# Fitting a nanobody to a DNA polymerase beta domain protein

How does a binder cover a surface where greasy side chains lie close to charged ones? Burying hydrocarbon is generally favorable, but taking water away from a charge is costly unless a suitable partner replaces it. That is the problem posed by our target, a DNA polymerase beta domain protein region from the Bacteroidota/Chlorobiota group. Every structure and change in binding described here is predicted, not measured.

Target sequence: METTQNIANKLSKLKVRLKERYPISSMALFGSYARNEQTDTSDVDIMVEFDGKIGIRFIDLANEIEKALGLKVDLVSKKGIKEQYLNTILSDLIYV

Starting nanobody: EVQLVESGGGLVQPGGSLRLSCTASGMIDKAKFVGWYRQAPGNQRELAATITKRFEEIYADSVKGRFTISRDKNTVYLQMNSLKPEDTAVYYCHLNLGLGYPPENNYWGQGTQVTVSS

Co-folded model of the target and the binder:
Amino acid sequence: METTQNIANKLSKLKVRLKERYPISSMALFGSYARNEQTDTSDVDIMVEFDGKIGIRFIDLANEIEKALGLKVDLVSKKGIKEQYLNTILSDLIYV
Amino acid sequence: EVQLVESGGGLVQPGGSLRLSCTASGMIDKAKFVGWYRQAPGNQRELAATITKRFEEIYADSVKGRFTISRDKNTVYLQMNSLKPEDTAVYYCHLNLGLGYPPENNYWGQGTQVTVSS
């Protein structure tokens, strides 16, 4: 089971490489990993903001992060979050 | 075993509409991505539209504004409006549960033919 700090460190390093190919402006953990409540089956919940067009490459990005971490990843864009969930997600963020 | 059952394909005139459905009892709700890929003869399979677990809709540029994806617990839908001959293809339902411990989690339907012709 990965710790929150280990995942955050891996994502921080990964973000540097990803920004070379994807228009990422910010990346943050949320959910169980951000709250240190994760189990062996927990998804790594990641919120991303873009400063350019992503389109269908969002799927490629999600798969690339999942492969790099070796864990299930739930990638969401900040613009794609329904308002009813936004406050909950924003309360837990750990930016990397 | 996960089985994806598509329906709603057919022959339609240019400018017409079709609605595709794909049923995967209880699994649509859990998918990281669920949606539709399409393959025209001689071409590679390409994404048309997909929707995330959190209802984020993702469209290929070629269909954006004309196609609308939606889902419920058991079924994903693709509303296709303003159809063009270029939309002629076999449309495959695709479900991705995300990277899990082995085996991989990609599931495909058998495909449904959409033909747009006058």
């Amino acid at each position: 089971m990965e710790t929150t700090q280990n995942i955050a460190n891996k994502l921080s390093k990964l973000k540097v490489r990803l920004k070379e190919r994807y228009p990422i402006s910010s990346m943050a953990l949320f959910g169980s990993y951000a709250r240190n409540e994760q189990t062996d089956t927990s998804d790594v919940d990641i919120m991303v903001e873009f400063d350019g067009k992503i389109g269908i490459r969002f799927i490629d990005l999600a798969n690339e992060i999942e492969k790099a971490l070796g864990l299930k990843v739930d990638l969401v864009s900040k613009k794609g979050i329904k308002e009813q969930y936004l406050n909950t997600i924003l309360s837990d963020l750990i930016y990397v | 075993e996960v089985q994806l059952v598509e329906s709603g394909g057919g022959l339609v005139q240019p400018g017409g509409s079709l609605r595709l459905s794909c049923t995967a009892s209880g699994m649509i709700d859990k998918a990281k991505f669920v949606g539709w890929y399409r393959q025209a003869p001689g071409n590679q399979r390409e994404l048309a539209a997909t929707i995330t677990k959190r209802f984020e809709e993702i469209y290929a540029d070629s269909v954006k504004g004309r196609f609308t994806i939606s889902r419920d617990k058991n079924t994903v839908y693709l509303q296709m409006n303003s159809l063009k001959p270029e939309d002629t293809a076999v449309y495959y339902c695709h479900l991705n549960l995300g990277l899990g411990y082995p085996p991989e989690n990609n599931y495909w339907g058998q495909g449904t033919q959409v033909t747009v012709s006058s």

Numbering runs sequentially along each chain, not by an antibody scheme. Each candidate is made from, and compared with, the parent sequence, meaning the best design so far.

## Ile58Ser

Does Ile58Ser reduce the binder's affinity? Yes, predicted affinity decreases. In the binder's CDR2 loop, Ile58 rests against target Ile56 and Phe58, and with serine no reliable complex emerges. A small polar side chain probably cannot cover this hydrophobic patch, so isoleucine stays.

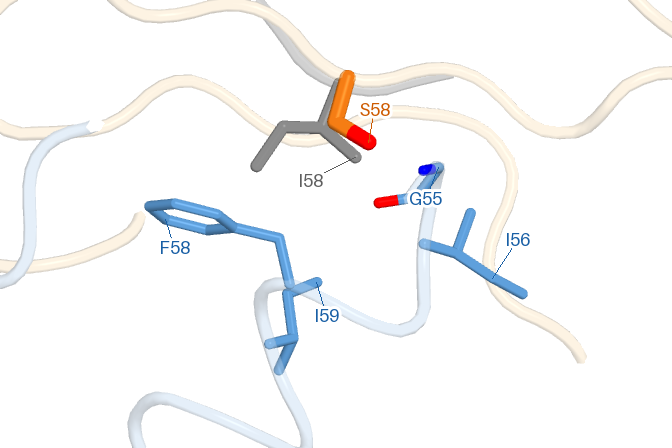
Ile58Ser laid onto the parent's pose, with the old side chain gray, the new one orange, and target Ile56, Phe58 and Ile59 blue. Each close-up shows one of several predicted models, with close polar atoms joined by dashes; some don't hold up in repeat predictions, and the text doesn't count them.

## Lys32Asn

What is the binding outcome of Lys32Asn, in CDR1? A predicted reduction. Lys32 forms a salt bridge with target Asp43, which neutral asparagine cannot do, and the candidate's placement becomes uncertain. The charge seems useful, and lysine remains.

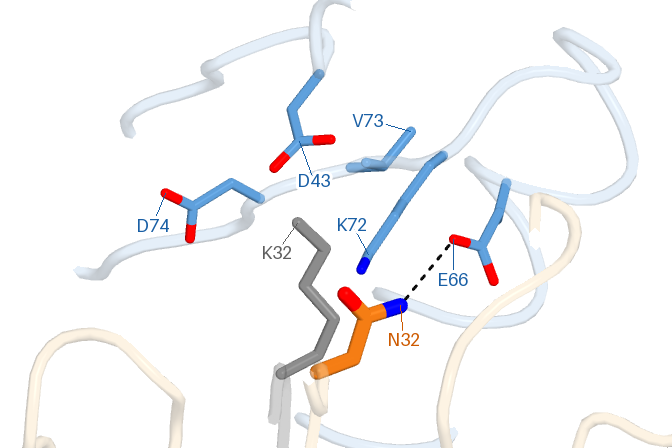
Lys32Asn near target Asp43, Glu66 and Asp74.

## Glu56Gln

Will the target be bound less tightly after Glu56Gln? No, it is predicted to be bound far more tightly. In CDR2, Glu56 hydrogen-bonds to target Ser77, including its backbone, and touches Gly80. Gln56 bonds to the backbone of target Leu75 and Ser77 and lies against Val76.

An amide can donate hydrogen bonds as well as accept them, and it costs less to bury than a carboxylate, which likely suits this stretch of backbone. The candidate becomes the parent sequence.

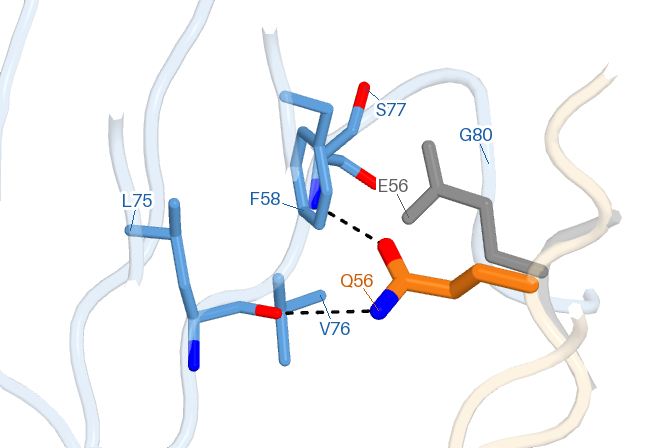
Glu56Gln beside target Leu75, Val76, Ser77 and Gly80.

## Arg54Glu

Does the Arg54Glu variant lose affinity? Yes, the computed loss is large. Arg54 of CDR2 lies against target Phe30 and Val76 while pairing with Asp45 and Asp74. Glutamate yields no convincing binding geometry, presumably because those aspartates repel it, and is not adopted.

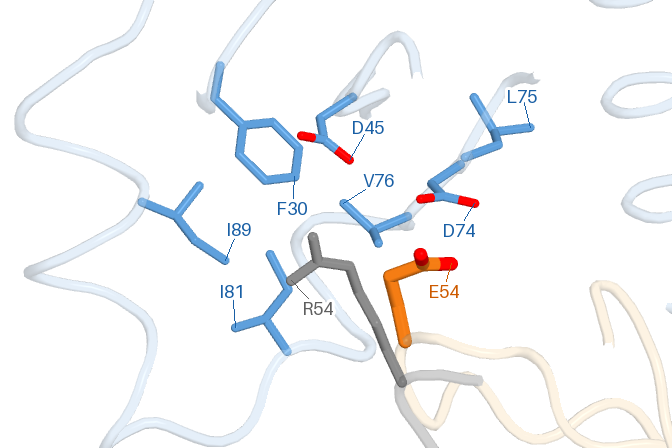
Arg54Glu among target Phe30, Asp45, Asp74 and Val76.

## Phe55Asp and Leu99Ile

Would Phe55Asp with Leu99Ile help or hurt the interaction? The pair is predicted to help. In CDR2, Phe55 has no lasting contact in the parent sequence, whereas Asp55 touches target Lys82 and Tyr85 and hydrogen-bonds to Gln84 and Tyr85. In CDR3, Ile99 keeps leucine's backbone hydrogen bond to target Glu66 and its packing against Glu66 and Gly70, but loses Leu71. Binder Gln56 also shifts, trading its bond to the backbone of target Leu75 for one to Gly80.

The new polar contacts are a plausible cause, but neither mutation is tested alone. Both are carried forward.

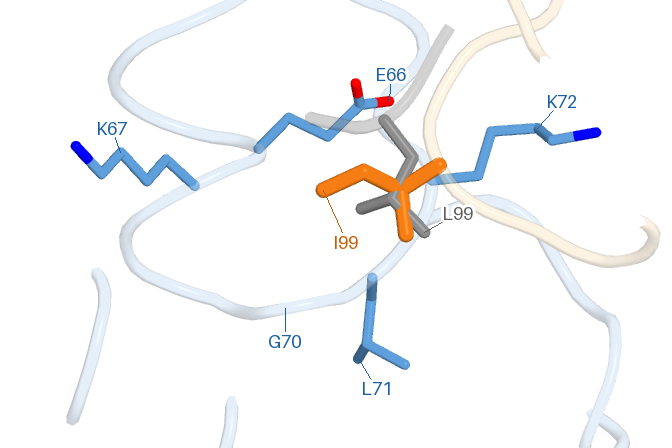
Leu99Ile beside target Glu66, Gly70 and Leu71.

## Asp55Trp and Glu57Leu

How do Asp55Trp and Glu57Leu alter recognition of the target? Modelled recognition worsens greatly. Asp55's hydrogen bonds to target Gln84 and Tyr85 vanish, as does Glu57's salt bridge to target Lys82, and neither new CDR2 side chain finds a stable partner. Binder Phe33 also loses target Phe58, and binder Gln56 its bond to target Gly80.

This region appears to prefer polar partners, although we cannot divide the blame between the mutations. Both are dropped.

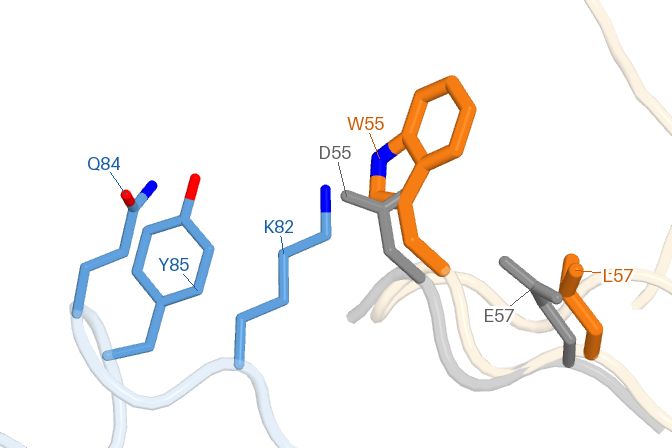
Asp55Trp and Glu57Leu near target Lys82, Gln84 and Tyr85.

## Lys53Asp

Does Lys53Asp reduce affinity for the target? Yes, predicted affinity falls sharply. Lys53 in CDR2 pairs with target Asp43, and with aspartate the binder cannot be placed reliably. Attraction has probably turned into repulsion, and the parent sequence stands.

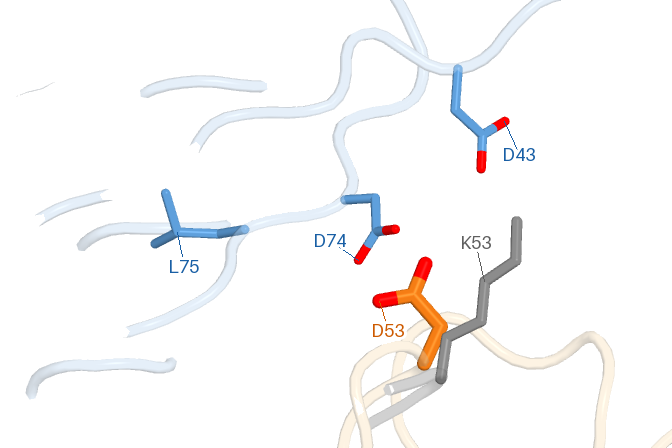
Lys53Asp laid onto the parent's pose, near target Asp43 and Asp74.

## Gln56Tyr

What is the binding outcome of Gln56Tyr? A large predicted reduction. In CDR2, Gln56 bonds to the backbone of target Ser77 and Gly80. With tyrosine the binder sits differently, and the ring lies among target Phe30, Asp74, Val76, Ile81, Tyr85 and Ile89. That packing apparently cannot make up for losing the original arrangement, so glutamine is kept.

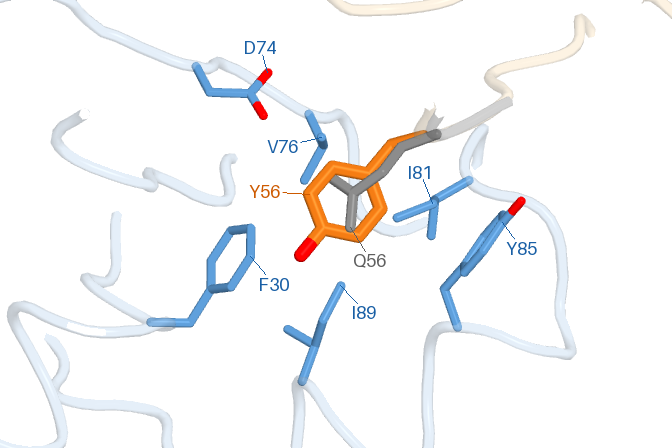
Gln56Tyr, with the old binder laid onto the new pose, near target Phe30, Val76 and Tyr85.

## Arg54Tyr

Will the target be held less tightly after Arg54Tyr? No, more tightly, by prediction. Tyrosine gives up arginine's salt bridges, yet hydrogen-bonds to target Asp45, lies against Asp74, and keeps the packing with Phe30, Val76 and Tyr85. Binder Lys53 now pairs with target Asp74 too, and the backbones of binder Lys30 and Asp55 gain hydrogen bonds to target Lys72 and Lys82, respectively.

So position 54 need not be positive, even though glutamate fares badly there. A ring tipped with a hydroxyl seems to satisfy both its greasy and its acidic neighbors. Tyr54 joins the parent sequence.

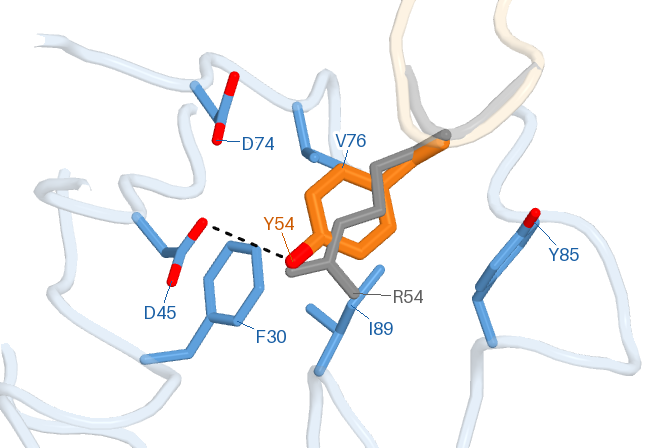
Arg54Tyr among target Phe30, Asp45, Asp74 and Tyr85.

## Leu97Arg

Does the Leu97Arg variant lose affinity? No, computed affinity is about the same. Leu97 of CDR3 hydrogen-bonds to target Lys72 through its backbone, while arginine only grazes that residue. The contact seems to matter little, and leucine stays.

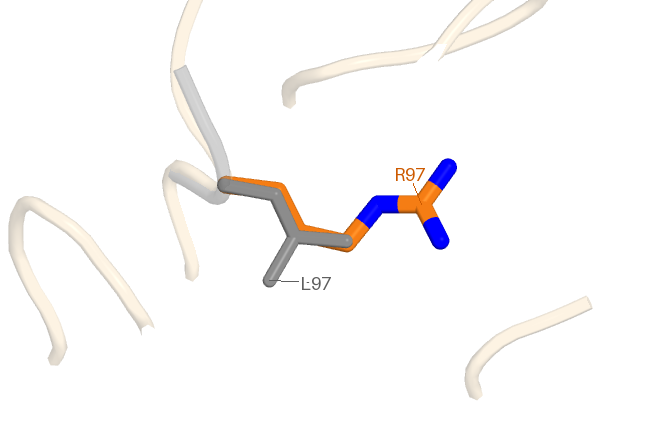
Leu97Arg, with no target residue close enough to draw.

## Lys53Asp beside Tyr54

Would Lys53Asp help or hurt once Tyr54 is present? It is predicted to hurt badly. Binder Lys53 now bridges target Asp43 and Asp74, and aspartate leaves no dependable complex, probably because it brings acid against acid. Lysine is retained.

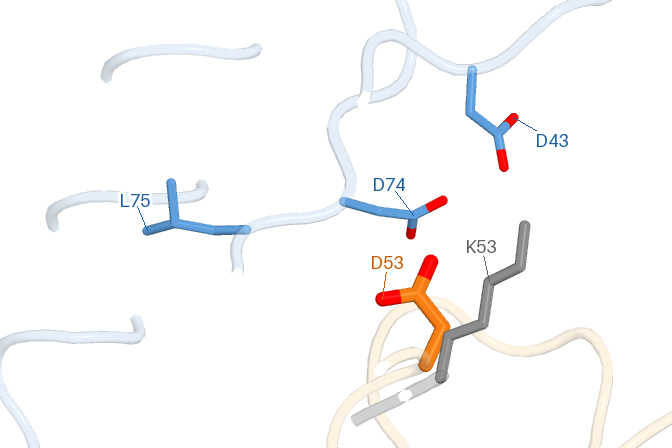
Lys53Asp laid onto the parent's pose, beside target Asp43, Asp74 and Leu75.

## Tyr101Ser

How does Tyr101Ser alter recognition? It is essentially unchanged in the prediction. Neither residue at this CDR3 position holds a steady contact with the target, and the parent sequence stands.

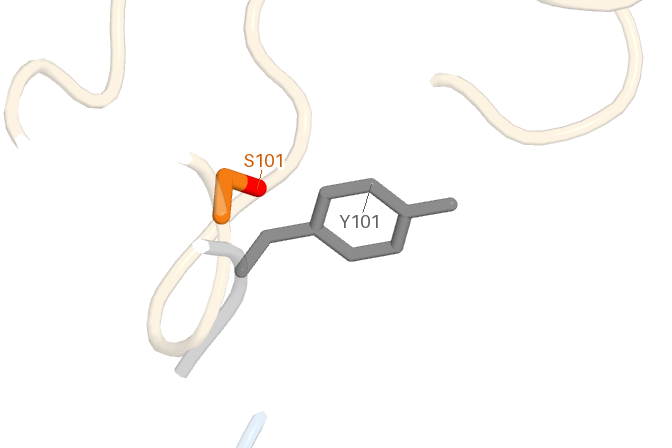
Tyr101Ser, with no target residue near enough to show.

## Ile58Tyr

Does Ile58Tyr reduce affinity? Yes, computed affinity decreases. Both side chains meet target Ile56, Phe58 and Ile59, but target Lys82 loses its salt bridge with binder Glu57 and its bond to the backbone of binder Asp55, which now only rests against it. The larger ring may nudge the loop out of place. Isoleucine stays.

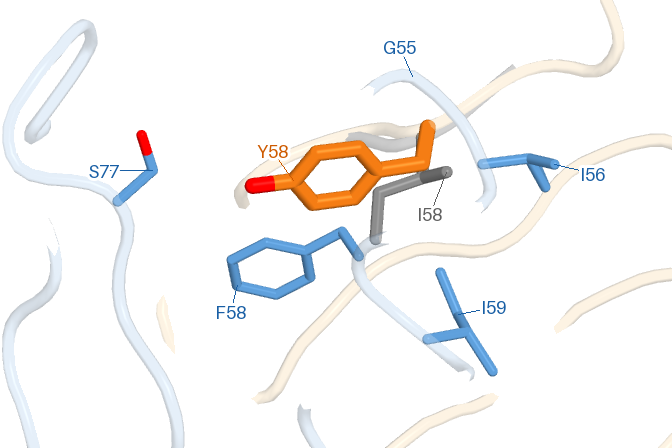
Ile58Tyr against target Ile56, Phe58 and Ile59.

## Glu104Thr

What is the binding outcome of Glu104Thr? No meaningful shift is predicted. This CDR3 position has no lasting target partner before or after, and the mutation is not kept.

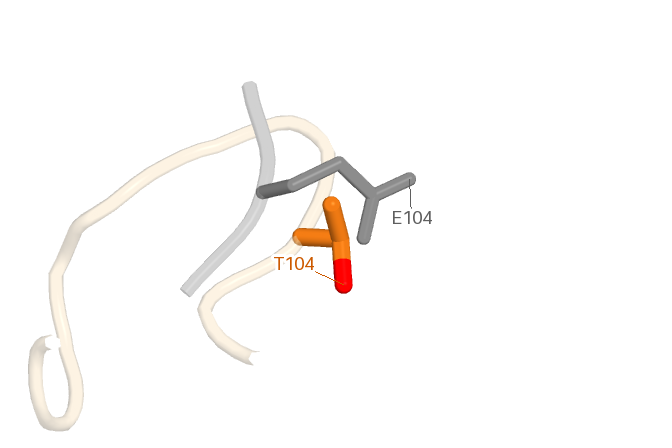
Glu104Thr, with no target residue within drawing range.

## Lys53Asp and Glu104Thr

Will the target be bound less tightly after Lys53Asp with Glu104Thr? Yes, far less tightly, by prediction. Lysine's pairing with target Asp43 and Asp74 is removed, and no trustworthy arrangement results. Since Glu104Thr alone is neutral and Lys53Asp alone is very damaging, the charge reversal is the likely cause. Neither is adopted.

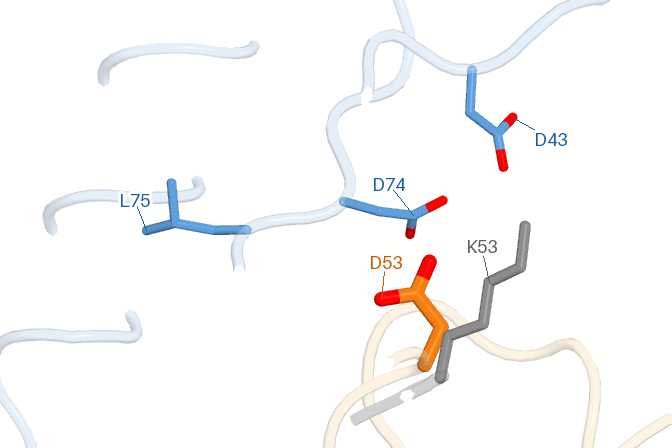
Lys53Asp in the double variant, laid onto the parent's pose near target Asp43 and Asp74.

## Asp55Glu

Does the Asp55Glu variant lose affinity? No, predicted affinity is preserved. Glutamate keeps the hydrogen bonds to target Gln84 and Tyr85 and the backbone bond to Lys82, suggesting that either length of acid fits. Aspartate remains.

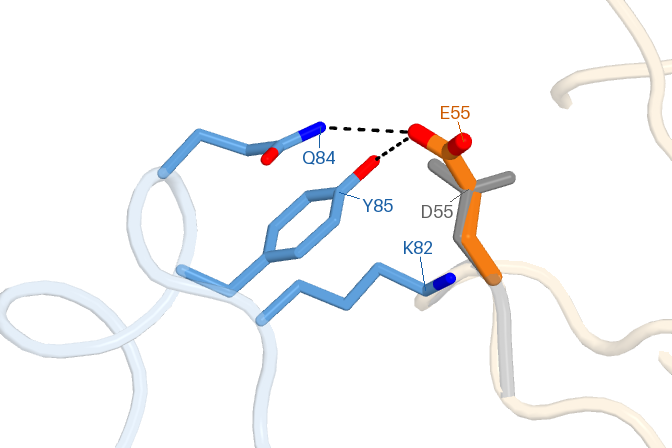
Asp55Glu beside target Lys82, Gln84 and Tyr85.

## Lys30Tyr

Would Lys30Tyr help or hurt? Neither, really, in the prediction. This CDR1 residue bonds to target Lys72 through its backbone, which tyrosine supplies equally well. The parent sequence is unchanged.

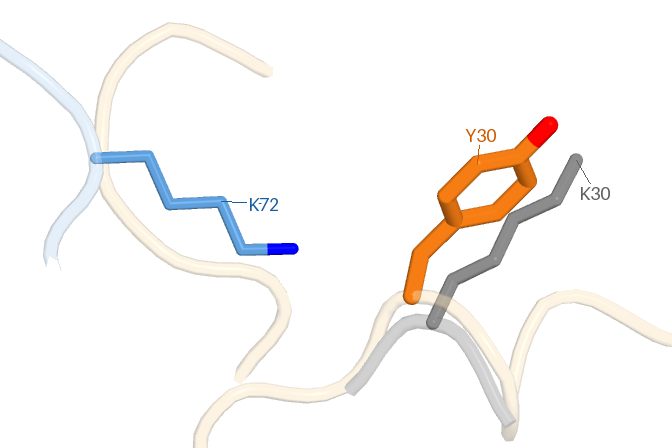
Lys30Tyr next to target Lys72.

## Tyr101Ser and Glu104Thr

How do Tyr101Ser and Glu104Thr together alter recognition? Modelled recognition stays about the same. Ser101 gains a hydrogen bond to target Lys72, while binder Lys30 and Leu97 lose their backbone bonds to it, and Thr104 finds no steady partner. The changes may offset one another, and the pair is not carried forward.

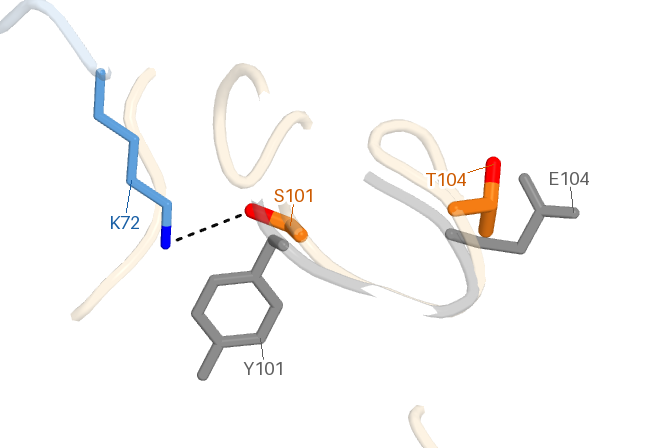
Tyr101Ser and Glu104Thr with target Lys72.

## What this target wants

The best design carries Arg54Tyr, Phe55Asp, Glu56Gln and Leu99Ile. It is predicted to bind far better than the start, with a confidently modelled interface.

Final sequence: EVQLVESGGGLVQPGGSLRLSCTASGMIDKAKFVGWYRQAPGNQRELAATITKYDQEIYADSVKGRFTISRDKNTVYLQMNSLKPEDTAVYYCHLNLGIGYPPENNYWGQGTQVTVSS

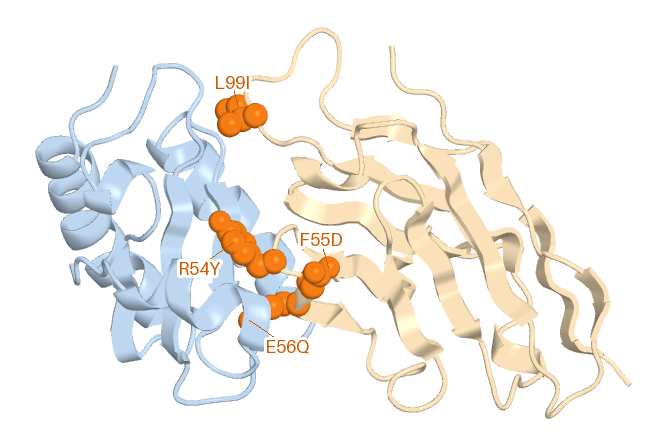
The whole final complex, with the target pale blue, the binder pale orange and the mutated side chains as orange spheres.

The predictions favor an interface carried mainly by the binder's CDR2. They call for lysine at 53, facing target Asp43 and Asp74, and tyrosine at 54, where greasy and acidic surfaces meet. Either acid at 55 reaches target Gln84 and Tyr85, glutamine at 56 engages the target's backbone, and glutamate at 57 pairs with target Lys82. At 58, isoleucine suits the hydrophobic patch better than serine or tyrosine.

Outside that loop, the predictions favor keeping binder Lys32, which ends up contacting target Asn63 and Glu66, while the substitutions tried at 30, 97, 101 and 104 make little difference. They argue against acids at 53 or 54, glutamate or tyrosine at 56, and replacing the acids at 55 and 57 together with hydrophobic side chains.